Engineer: What is the target, and where does the binder sit?

Analyst: It is the addiction module toxin RelE from Leptonema illini. The binder, a nanobody, is modelled against a helix, a nearby strand and their adjoining loops. All structures and outcomes here are computed, not measured.

Engineer: The target sequence is: MWELMPSGKYIRRFREYEKKHREELLAILANLEDLRAALDSGARPALIQAGFLHREPMGVLAVDQTGSKGRKKETRLYVFAAETDCVLHLITIGDKNSQPSDIQFCKEFVGSLRRRDTT

The starting nanobody, our first reference, is: QVQLQESGGGLEQAGDSLRLSCAASGLTFSEYSMGWFRQAPGKEREFVAYIKYDGNLKYYTNSVKGRFTISRDNAKNTVYLQMNSLKPEDTAVYYCARYAGKRPSSSEADVDYWGQGTQVTVSS

The two are predicted to dock like this:
């Protein structure tokens, strides 16, 4: 059973997106639940294939609204599935303009997790 | 009343490829997620692969990593399993399955219709 663990940045960005991009956010959250259900079924993160998943460096996954009616939007929810403890970290939310900084933040976030695991 | 009919099973050598097909009866095939299970002699039936009703989500059991691909053609009411780089341990009866609900699952308990199975035998 995988636990969802939101970061502080995710919580702040969620509030922003809920106010201005609610429909997009709800679609992305439905796709996130599909990802979680696949993980709960025993699928390894690397073996999950979905049109709504984008693979980023260091095992980060970006979830978008693909599979919803209408035009594809650029909003992405960034996660990391830590297989050792079955935790799905919800790292941040962003759009096309913030994507380079979002990816860099995710790399630092995952790097921080790995340093804790070695102690 | 839904019927699932597997085909394409047979005797193969290790390293060979094989494609299984499962034809479904009925007008609502595109509303249902599908899967493949297999049962080797003396073992419990195990999950192999899942595909969502719209094809937008697929996942596999670890032992078939990178070798098997599930797909579907909703116009033909058919789900496929492409099996590459076959190994003797892939020897089993393969069953097509239709899931009752829309939530992703690998559990037999969530299957409402089964095919009769097709035998795949892989010799070394």
């Amino acid at each position: 059973m995988w636990e969802l663990m939101p970061s502080g940045k995710y919580i702040r960005r969620f509030r922003e997106y809920e106010k201005k991009h609610r429909e997009e956010l709800l679609a992305i959250l439905a796709n996130l639940e599909d990802l979680r259900a696949a993980l709960d079924s025993g699928a390894r993160p690397a073996l999950i294939q979905a049109g709504f998943l984008h693979r980023e460096p260091m095992g980060v996954l970006a979830v978008d609204q693909t599979g919803s009616k209408g035009r594809k939007k650029e909003t992405r929810l960034y996660v990391f599935a830590a297989e050792t403890d079955c935790v799905l970290h919800l790292i941040t939310i962003g759009d096309k303009n913030s994507q380079p900084s979002d990816i860099q933040f995710c790399k630092e976030f995952v790097g921080s997790l790995r340093r804790r695991d070695t102690t | 009343q839904v019927q699932l009919q597997e085909s394409g099973g047979g005797l193969e050598q290790a390293g060979d490829s094989l494609r299984l097909s499962c034809a479904a009866s009925g007008l609502t095939f595109s509303e249902y997620s599908m899967g493949w299970f297999r049962q080797a002699p003396g073992k419990e039936r195990e999950f192999v692969a899942y595909i969502k009703y719209d094809g937008n989500l697929k996942y596999y059991t670890n032992s078939v990593k990178g070798r098997f691909t599930i797909s579907r053609d909703n116009a033909k009411n058919t789900v496929y399993l492409q099996m590459n780089s076959l190994k003797p341990e892939d020897t089993a009866v393969y069953y097509c399955a239709r899931y009752a609900g829309k939530r992703p699952s690998s559990s037999e308990a969530d299957v409402d219709y089964w095919g009769q199975g097709t035998q795949v035998t892989v010799s070394s």

Numbering runs sequentially along each chain, with no antibody scheme. How do they meet?

Analyst: The nanobody's CDR2 pairs backbones with target Gln49 and Gly51, while CDR3 lies against the helix. Binder Lys52 and Arg103 form salt bridges with target Asp34 and Glu33, respectively.

Engineer: How is binding affected by Leu57Pro with Ser106Tyr in the nanobody?

Analyst: Very negatively, in the prediction. Leu57 rests against target Asp34 and Ser106 hydrogen-bonds to target Ser41, but the edited design has no reliable placement. Proline may distort CDR2, or tyrosine may crowd the helix end. Neither edit is kept.

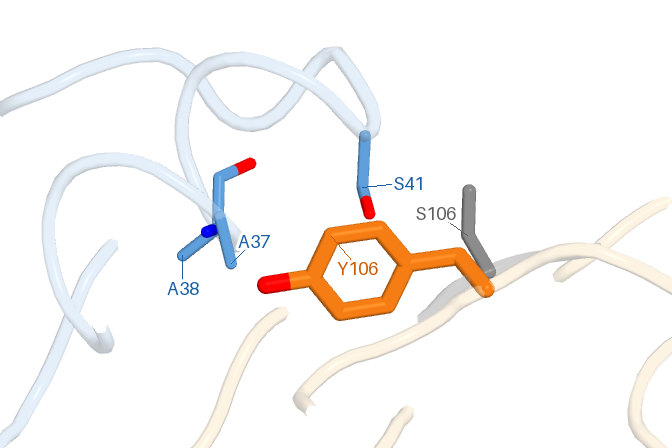
Ser106Tyr, overlaid on the reference pose near target Ala37, Ala38 and Ser41, with the old side chain gray, the new one orange and target residues blue. Only one of the repeated predictions is pictured each time, with dashes for its possible hydrogen bonds; a bond that most other predictions lack is treated as absent in the text.

Engineer: Is Tyr59Phe an improvement over the reference?

Analyst: Yes, a predicted improvement, and it becomes the reference. Both CDR2 rings touch target Ala38, Ser41, Ala43 and Ile48. Removing the hydroxyl probably suits this largely nonpolar patch, since burying a polar group without a partner is costly.

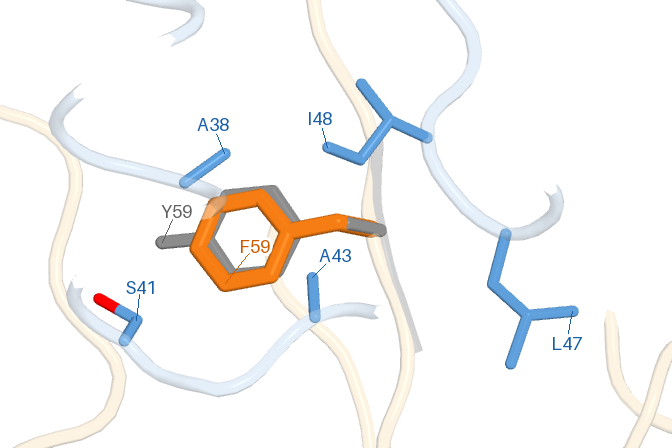
Tyr59Phe beside target Ala38, Ser41, Ala43, Leu47 and Ile48.

Engineer: Would Asn56Tyr with Pro104Asn be expected to raise or lower binding?

Analyst: Lower it, most likely by a lot. In the reference, CDR2's Asn56 hydrogen-bonds to the backbone of target Gly51 and Thr66, and CDR3's Pro104 lies against target Asp34 and Ala37. No convincing complex emerges after the edits, and their effects cannot be separated.

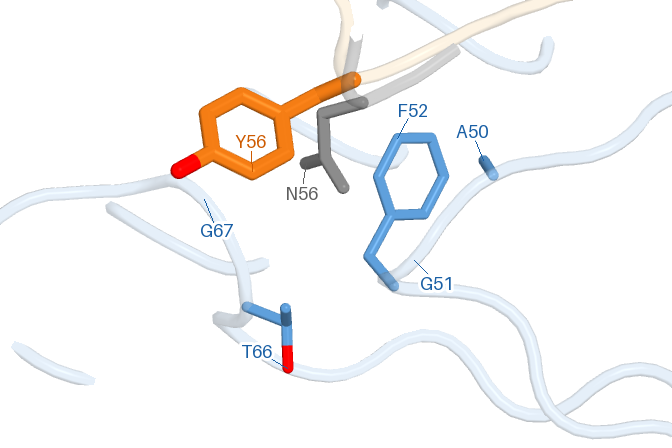
Asn56Tyr beside target Gly51, Phe52, Thr66 and Gly67.

Engineer: Does Pro104Met alone make the nanobody stick better?

Analyst: No, predicted binding is much worse. Proline's compact fit on the target helix gives way to an uncertain placement, perhaps because methionine is too long for the space.

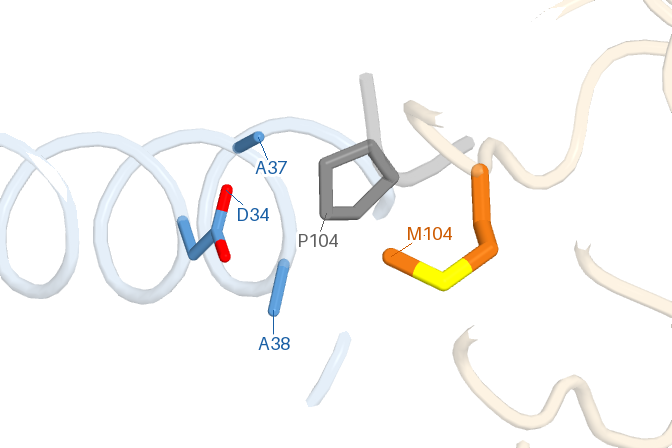
Pro104Met, overlaid on the reference pose near target Asp34, Ala37 and Ala38.

Engineer: How does Ser105His affect binding?

Analyst: Negatively, as modelled. Either residue at this CDR3 position only grazes target Ser41, so the contacts don't explain the drop.

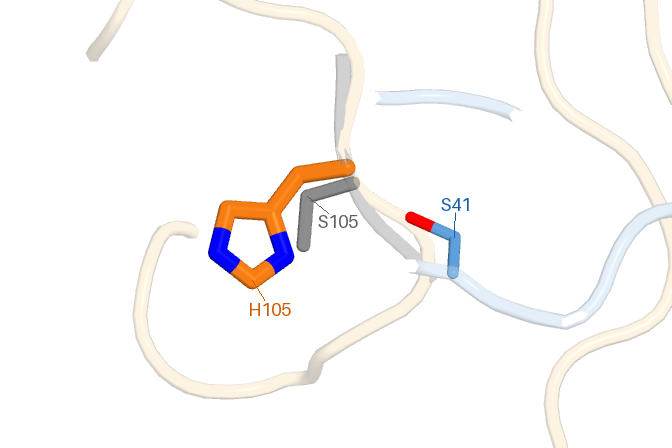
Ser105His beside target Ser41.

Engineer: Is Arg103Gly with Ser106Pro an improvement?

Analyst: No, it is a large predicted step backward. In the reference, Arg103 forms salt bridges with target Glu33 and Asp40, and Ser106 hydrogen-bonds to target Ser41. Glycine has no charge, and proline has neither a hydroxyl nor a backbone NH. Either change could explain why this design cannot be placed reliably.

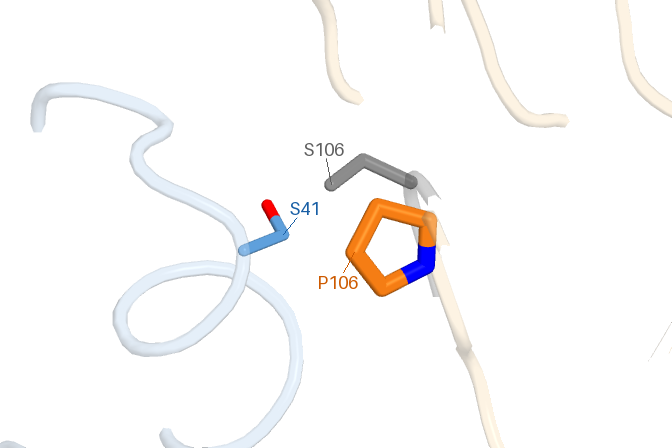
Ser106Pro beside target Ser41.

Engineer: Would Phe59Val with Ser106Ile raise or lower binding?

Analyst: Raise it substantially, by prediction, so this is the new reference. Val59 gives up the ring's contacts with target Ala38, Ser41 and Ala43, keeps Ile48 and adds Leu47. Ile106 retains a backbone hydrogen bond to target Ser41, trading serine's other bond for packing against Ser41, Gly42 and Ala43.

Binder Leu57 also reaches target Ile48 and Phe52, and binder Tyr60 pairs backbones with target Leu47. Valine may let the strands settle closer while isoleucine covers the vacated surface, but neither edit can be credited alone.

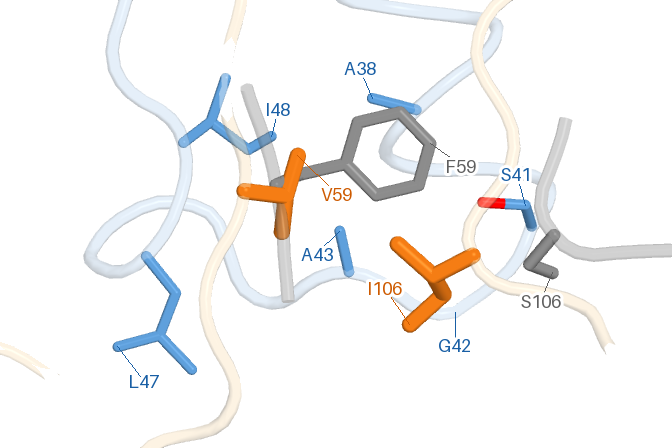
Phe59Val and Ser106Ile among target Ala38, Ser41, Gly42, Ala43, Leu47 and Ile48.

Engineer: How is binding affected by Lys58Thr with Pro104Arg?

Analyst: It is predicted to fall sharply. Lys58 pairs backbones with target Gln49, and Pro104 now fits against target Asp34, Ala37 and Ala38. The edited design has no trustworthy pose. Arginine may be too bulky there, though threonine could contribute.

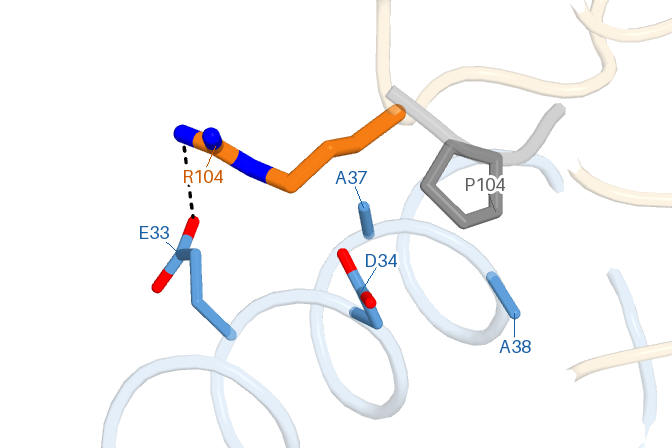
Pro104Arg beside target Glu33, Asp34, Ala37 and Ala38.

Engineer: Does Ser107Asn improve on the reference?

Analyst: No, it is computed to be on par, and is not kept. Both CDR3 residues merely brush target Ser41, so little seems at stake.

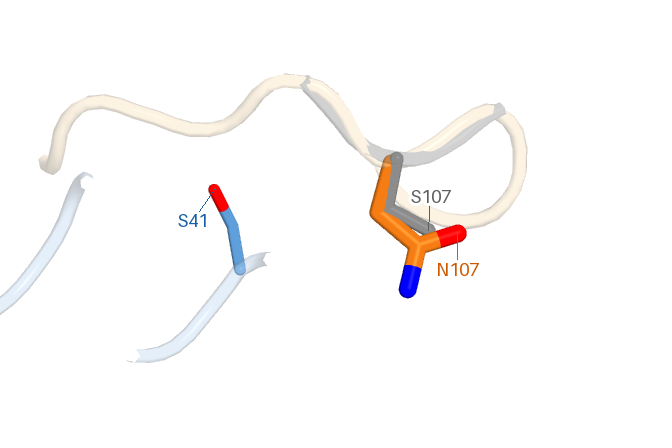
Ser107Asn beside target Ser41.

Engineer: Should we expect Pro104Phe to raise or lower binding?

Analyst: Expect it to be far lower. Proline sits close against the target helix, where a large aromatic ring probably has no room, and no dependable arrangement emerges.

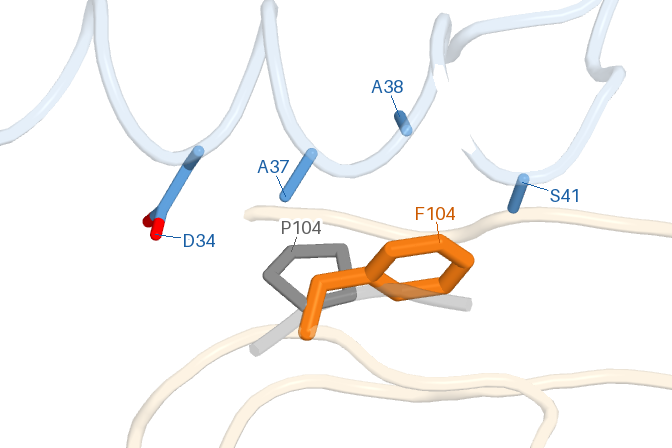
Pro104Phe beside target Asp34, Ala37, Ala38 and Ser41.

Engineer: Does Pro104Val make it stick better?

Analyst: No, predicted binding stays roughly where it is, so proline remains. Valine still touches target Asp34 and Ala38, though not Ala37. Binder Val59 shifts from target Leu47 to Ala43, and binder Arg103 gains a salt bridge with target Asp40. This suggests a compact nonpolar side chain matters more than proline's ring itself.

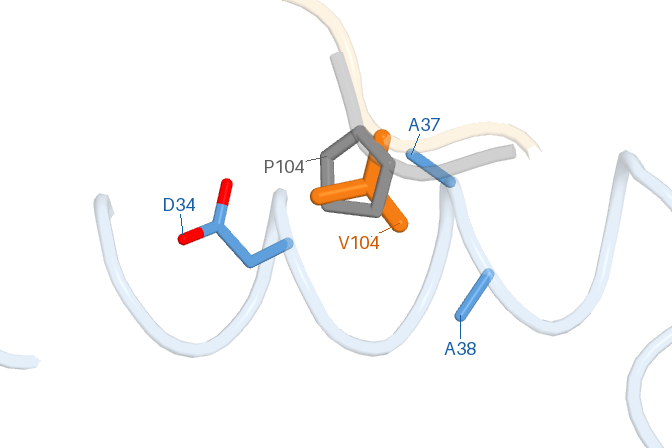
Pro104Val beside target Asp34, Ala37 and Ala38.

Engineer: How is binding affected by Asn56Val?

Analyst: It isn't, really, in the prediction. Valine keeps the backbone pairing with target Gly51 and exchanges the hydrogen bond to Thr66 for contact with Phe52 and Gly67. Binder Arg103 again reaches target Asp40. These changes may balance, and the reference stands.

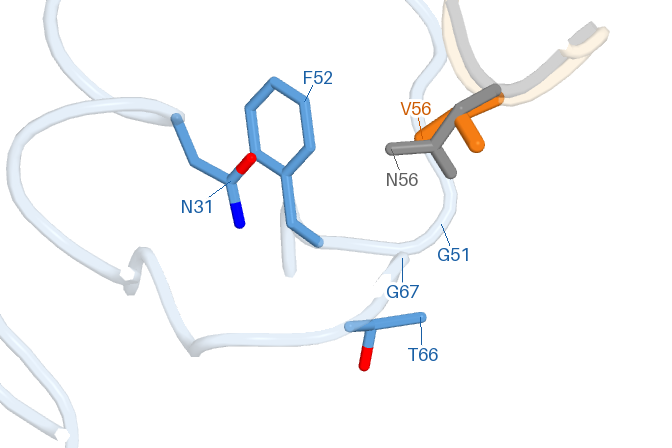
Asn56Val beside target Gly51, Phe52, Thr66 and Gly67.

Engineer: Is Pro104Asn with Ile106Thr an improvement?

Analyst: No, it is modelled as a major step backward. Asn104 loses proline's helix packing and scarcely reaches target Ser41. Thr106 hydrogen-bonds to that serine but lacks isoleucine's packing, and binder Arg103 loses target Glu33 and Ala37. New contacts elsewhere, including binder Tyr50 with target Ser41, apparently cannot compensate for making both positions polar.

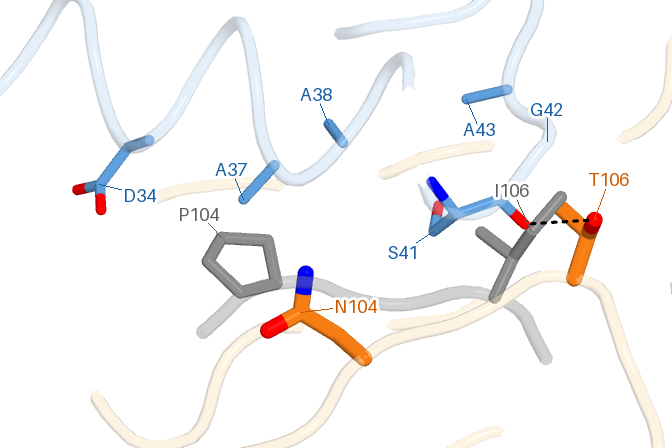
Pro104Asn and Ile106Thr among target Asp34, Ala37, Ala38, Ser41, Gly42 and Ala43.

Engineer: Would Asn56Asp with Pro104Gly raise or lower binding?

Analyst: Lower it greatly, according to the prediction. Asp56 holds target Gly51 but loses Thr66. Gly104 makes a backbone hydrogen bond to target Ala38 in place of proline's packing, while binder Val59 and Asn62 lose target Leu47. Glycine's flexibility, its missing side chain or aspartate's charge could be responsible.

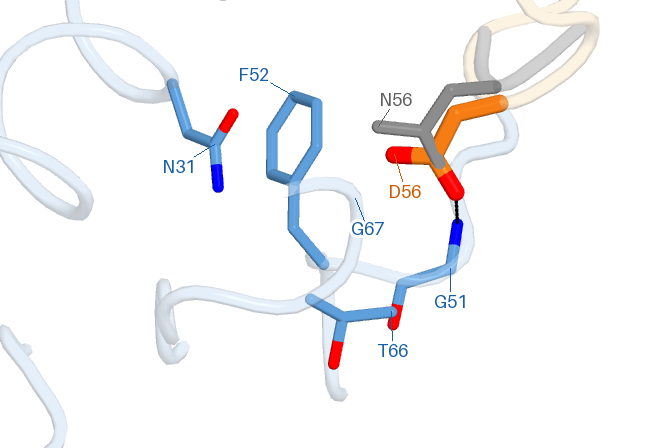
Asn56Asp beside target Gly51, Phe52, Thr66 and Gly67.

Engineer: Does Asn56Ser give a tighter hold?

Analyst: No, computed binding is about the same, and Asn56 stays. Serine loses the hydrogen bonds to target Gly51 and Thr66 and only skims target Gln49 through Phe52, so those bonds appear dispensable.

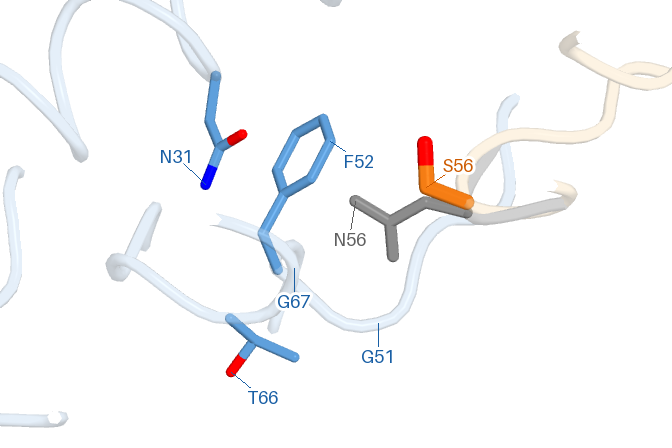
Asn56Ser beside target Gly51, Phe52, Thr66 and Gly67.

Engineer: How does Leu57Tyr affect binding?

Analyst: Very negatively, as computed. Tyrosine keeps leucine's contacts with target Asp34, Ile48, Ala50 and Phe52, adding Ala38 and a hydrogen bond to the Asp34 backbone. However, binder Val59 loses target Leu47, and binder Pro104 loses target Ala37. The larger ring may wedge its neighbours away, so added contacts need not help.

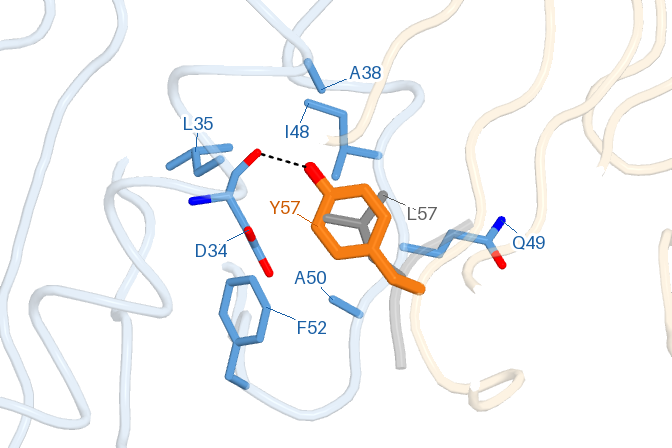
Leu57Tyr among target Asp34, Ala38, Ile48, Ala50 and Phe52.

Engineer: Is Ser107Gln an improvement over the reference?

Analyst: No, it is predicted to be level, and is not adopted. Glutamine rests on target Ser41 and hydrogen-bonds to its backbone, where serine hardly reaches, but binder Val59 loses target Leu47. A peripheral bond may gain little over bonding to water.

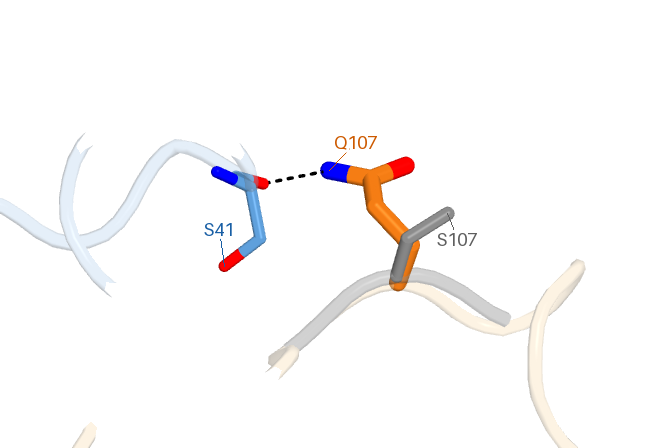
Ser107Gln beside target Ser41.

Engineer: Would Lys58Gly be expected to raise or lower binding?

Analyst: Lower it, most likely. The backbone pairing with target Gln49 survives, but binder Val59 loses target Leu47 and binder Arg103 loses target Glu33 and Ala37, despite new contacts around target Ala38 and Ser41. Glycine may loosen the strand and shift the interface.

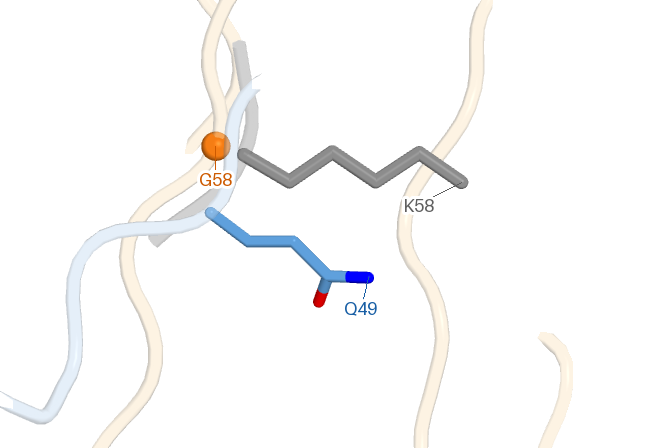
Lys58Gly beside target Gln49.

Engineer: Which design is best overall?

Analyst: The one carrying Tyr59Val and Ser106Ile relative to the start. Its interface is confidently modelled, and its predicted binding is far better than the starting nanobody's.

Its sequence is: QVQLQESGGGLEQAGDSLRLSCAASGLTFSEYSMGWFRQAPGKEREFVAYIKYDGNLKVYTNSVKGRFTISRDNAKNTVYLQMNSLKPEDTAVYYCARYAGKRPSISEADVDYWGQGTQVTVSS

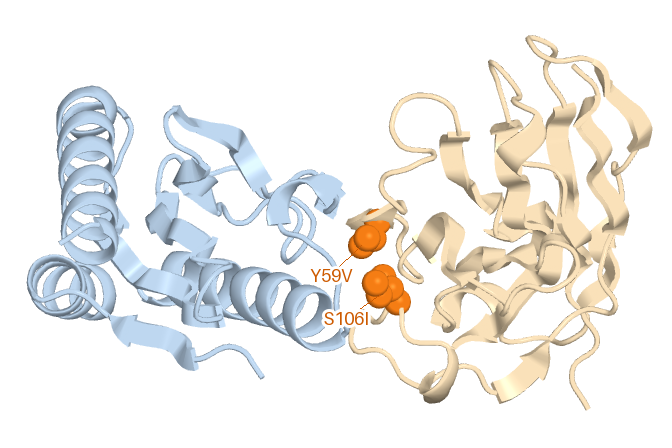
The whole final complex, with the target pale blue, the binder pale orange and the Tyr59Val and Ser106Ile side chains as orange spheres.

Engineer: What does this target want from a binder?

Analyst: The predictions favor backbone pairing supported by closely fitting nonpolar side chains. Binder Lys58 and Tyr60 pair with target Gln49 and Leu47, while binder Leu57 fits between helix and strand. Val59 and Ile106 are favored together, covering target Leu47 and Ile48 and the turn after Ser41. Binder position 104 suits something compact and nonpolar, proline or valine. Binder Lys52 and Arg103 complement the helix's acidic residues, though no single edit isolates their value.

Binder position 56 tolerates valine or serine, and 107 tolerates asparagine or glutamine, without predicted gain. The predictions argue against bulky residues at 104, tyrosine at 57, glycine at 58, histidine at 105, and making 104 and 106 polar together. Extra hydrogen bonds do not appear to repay lost packing on this surface.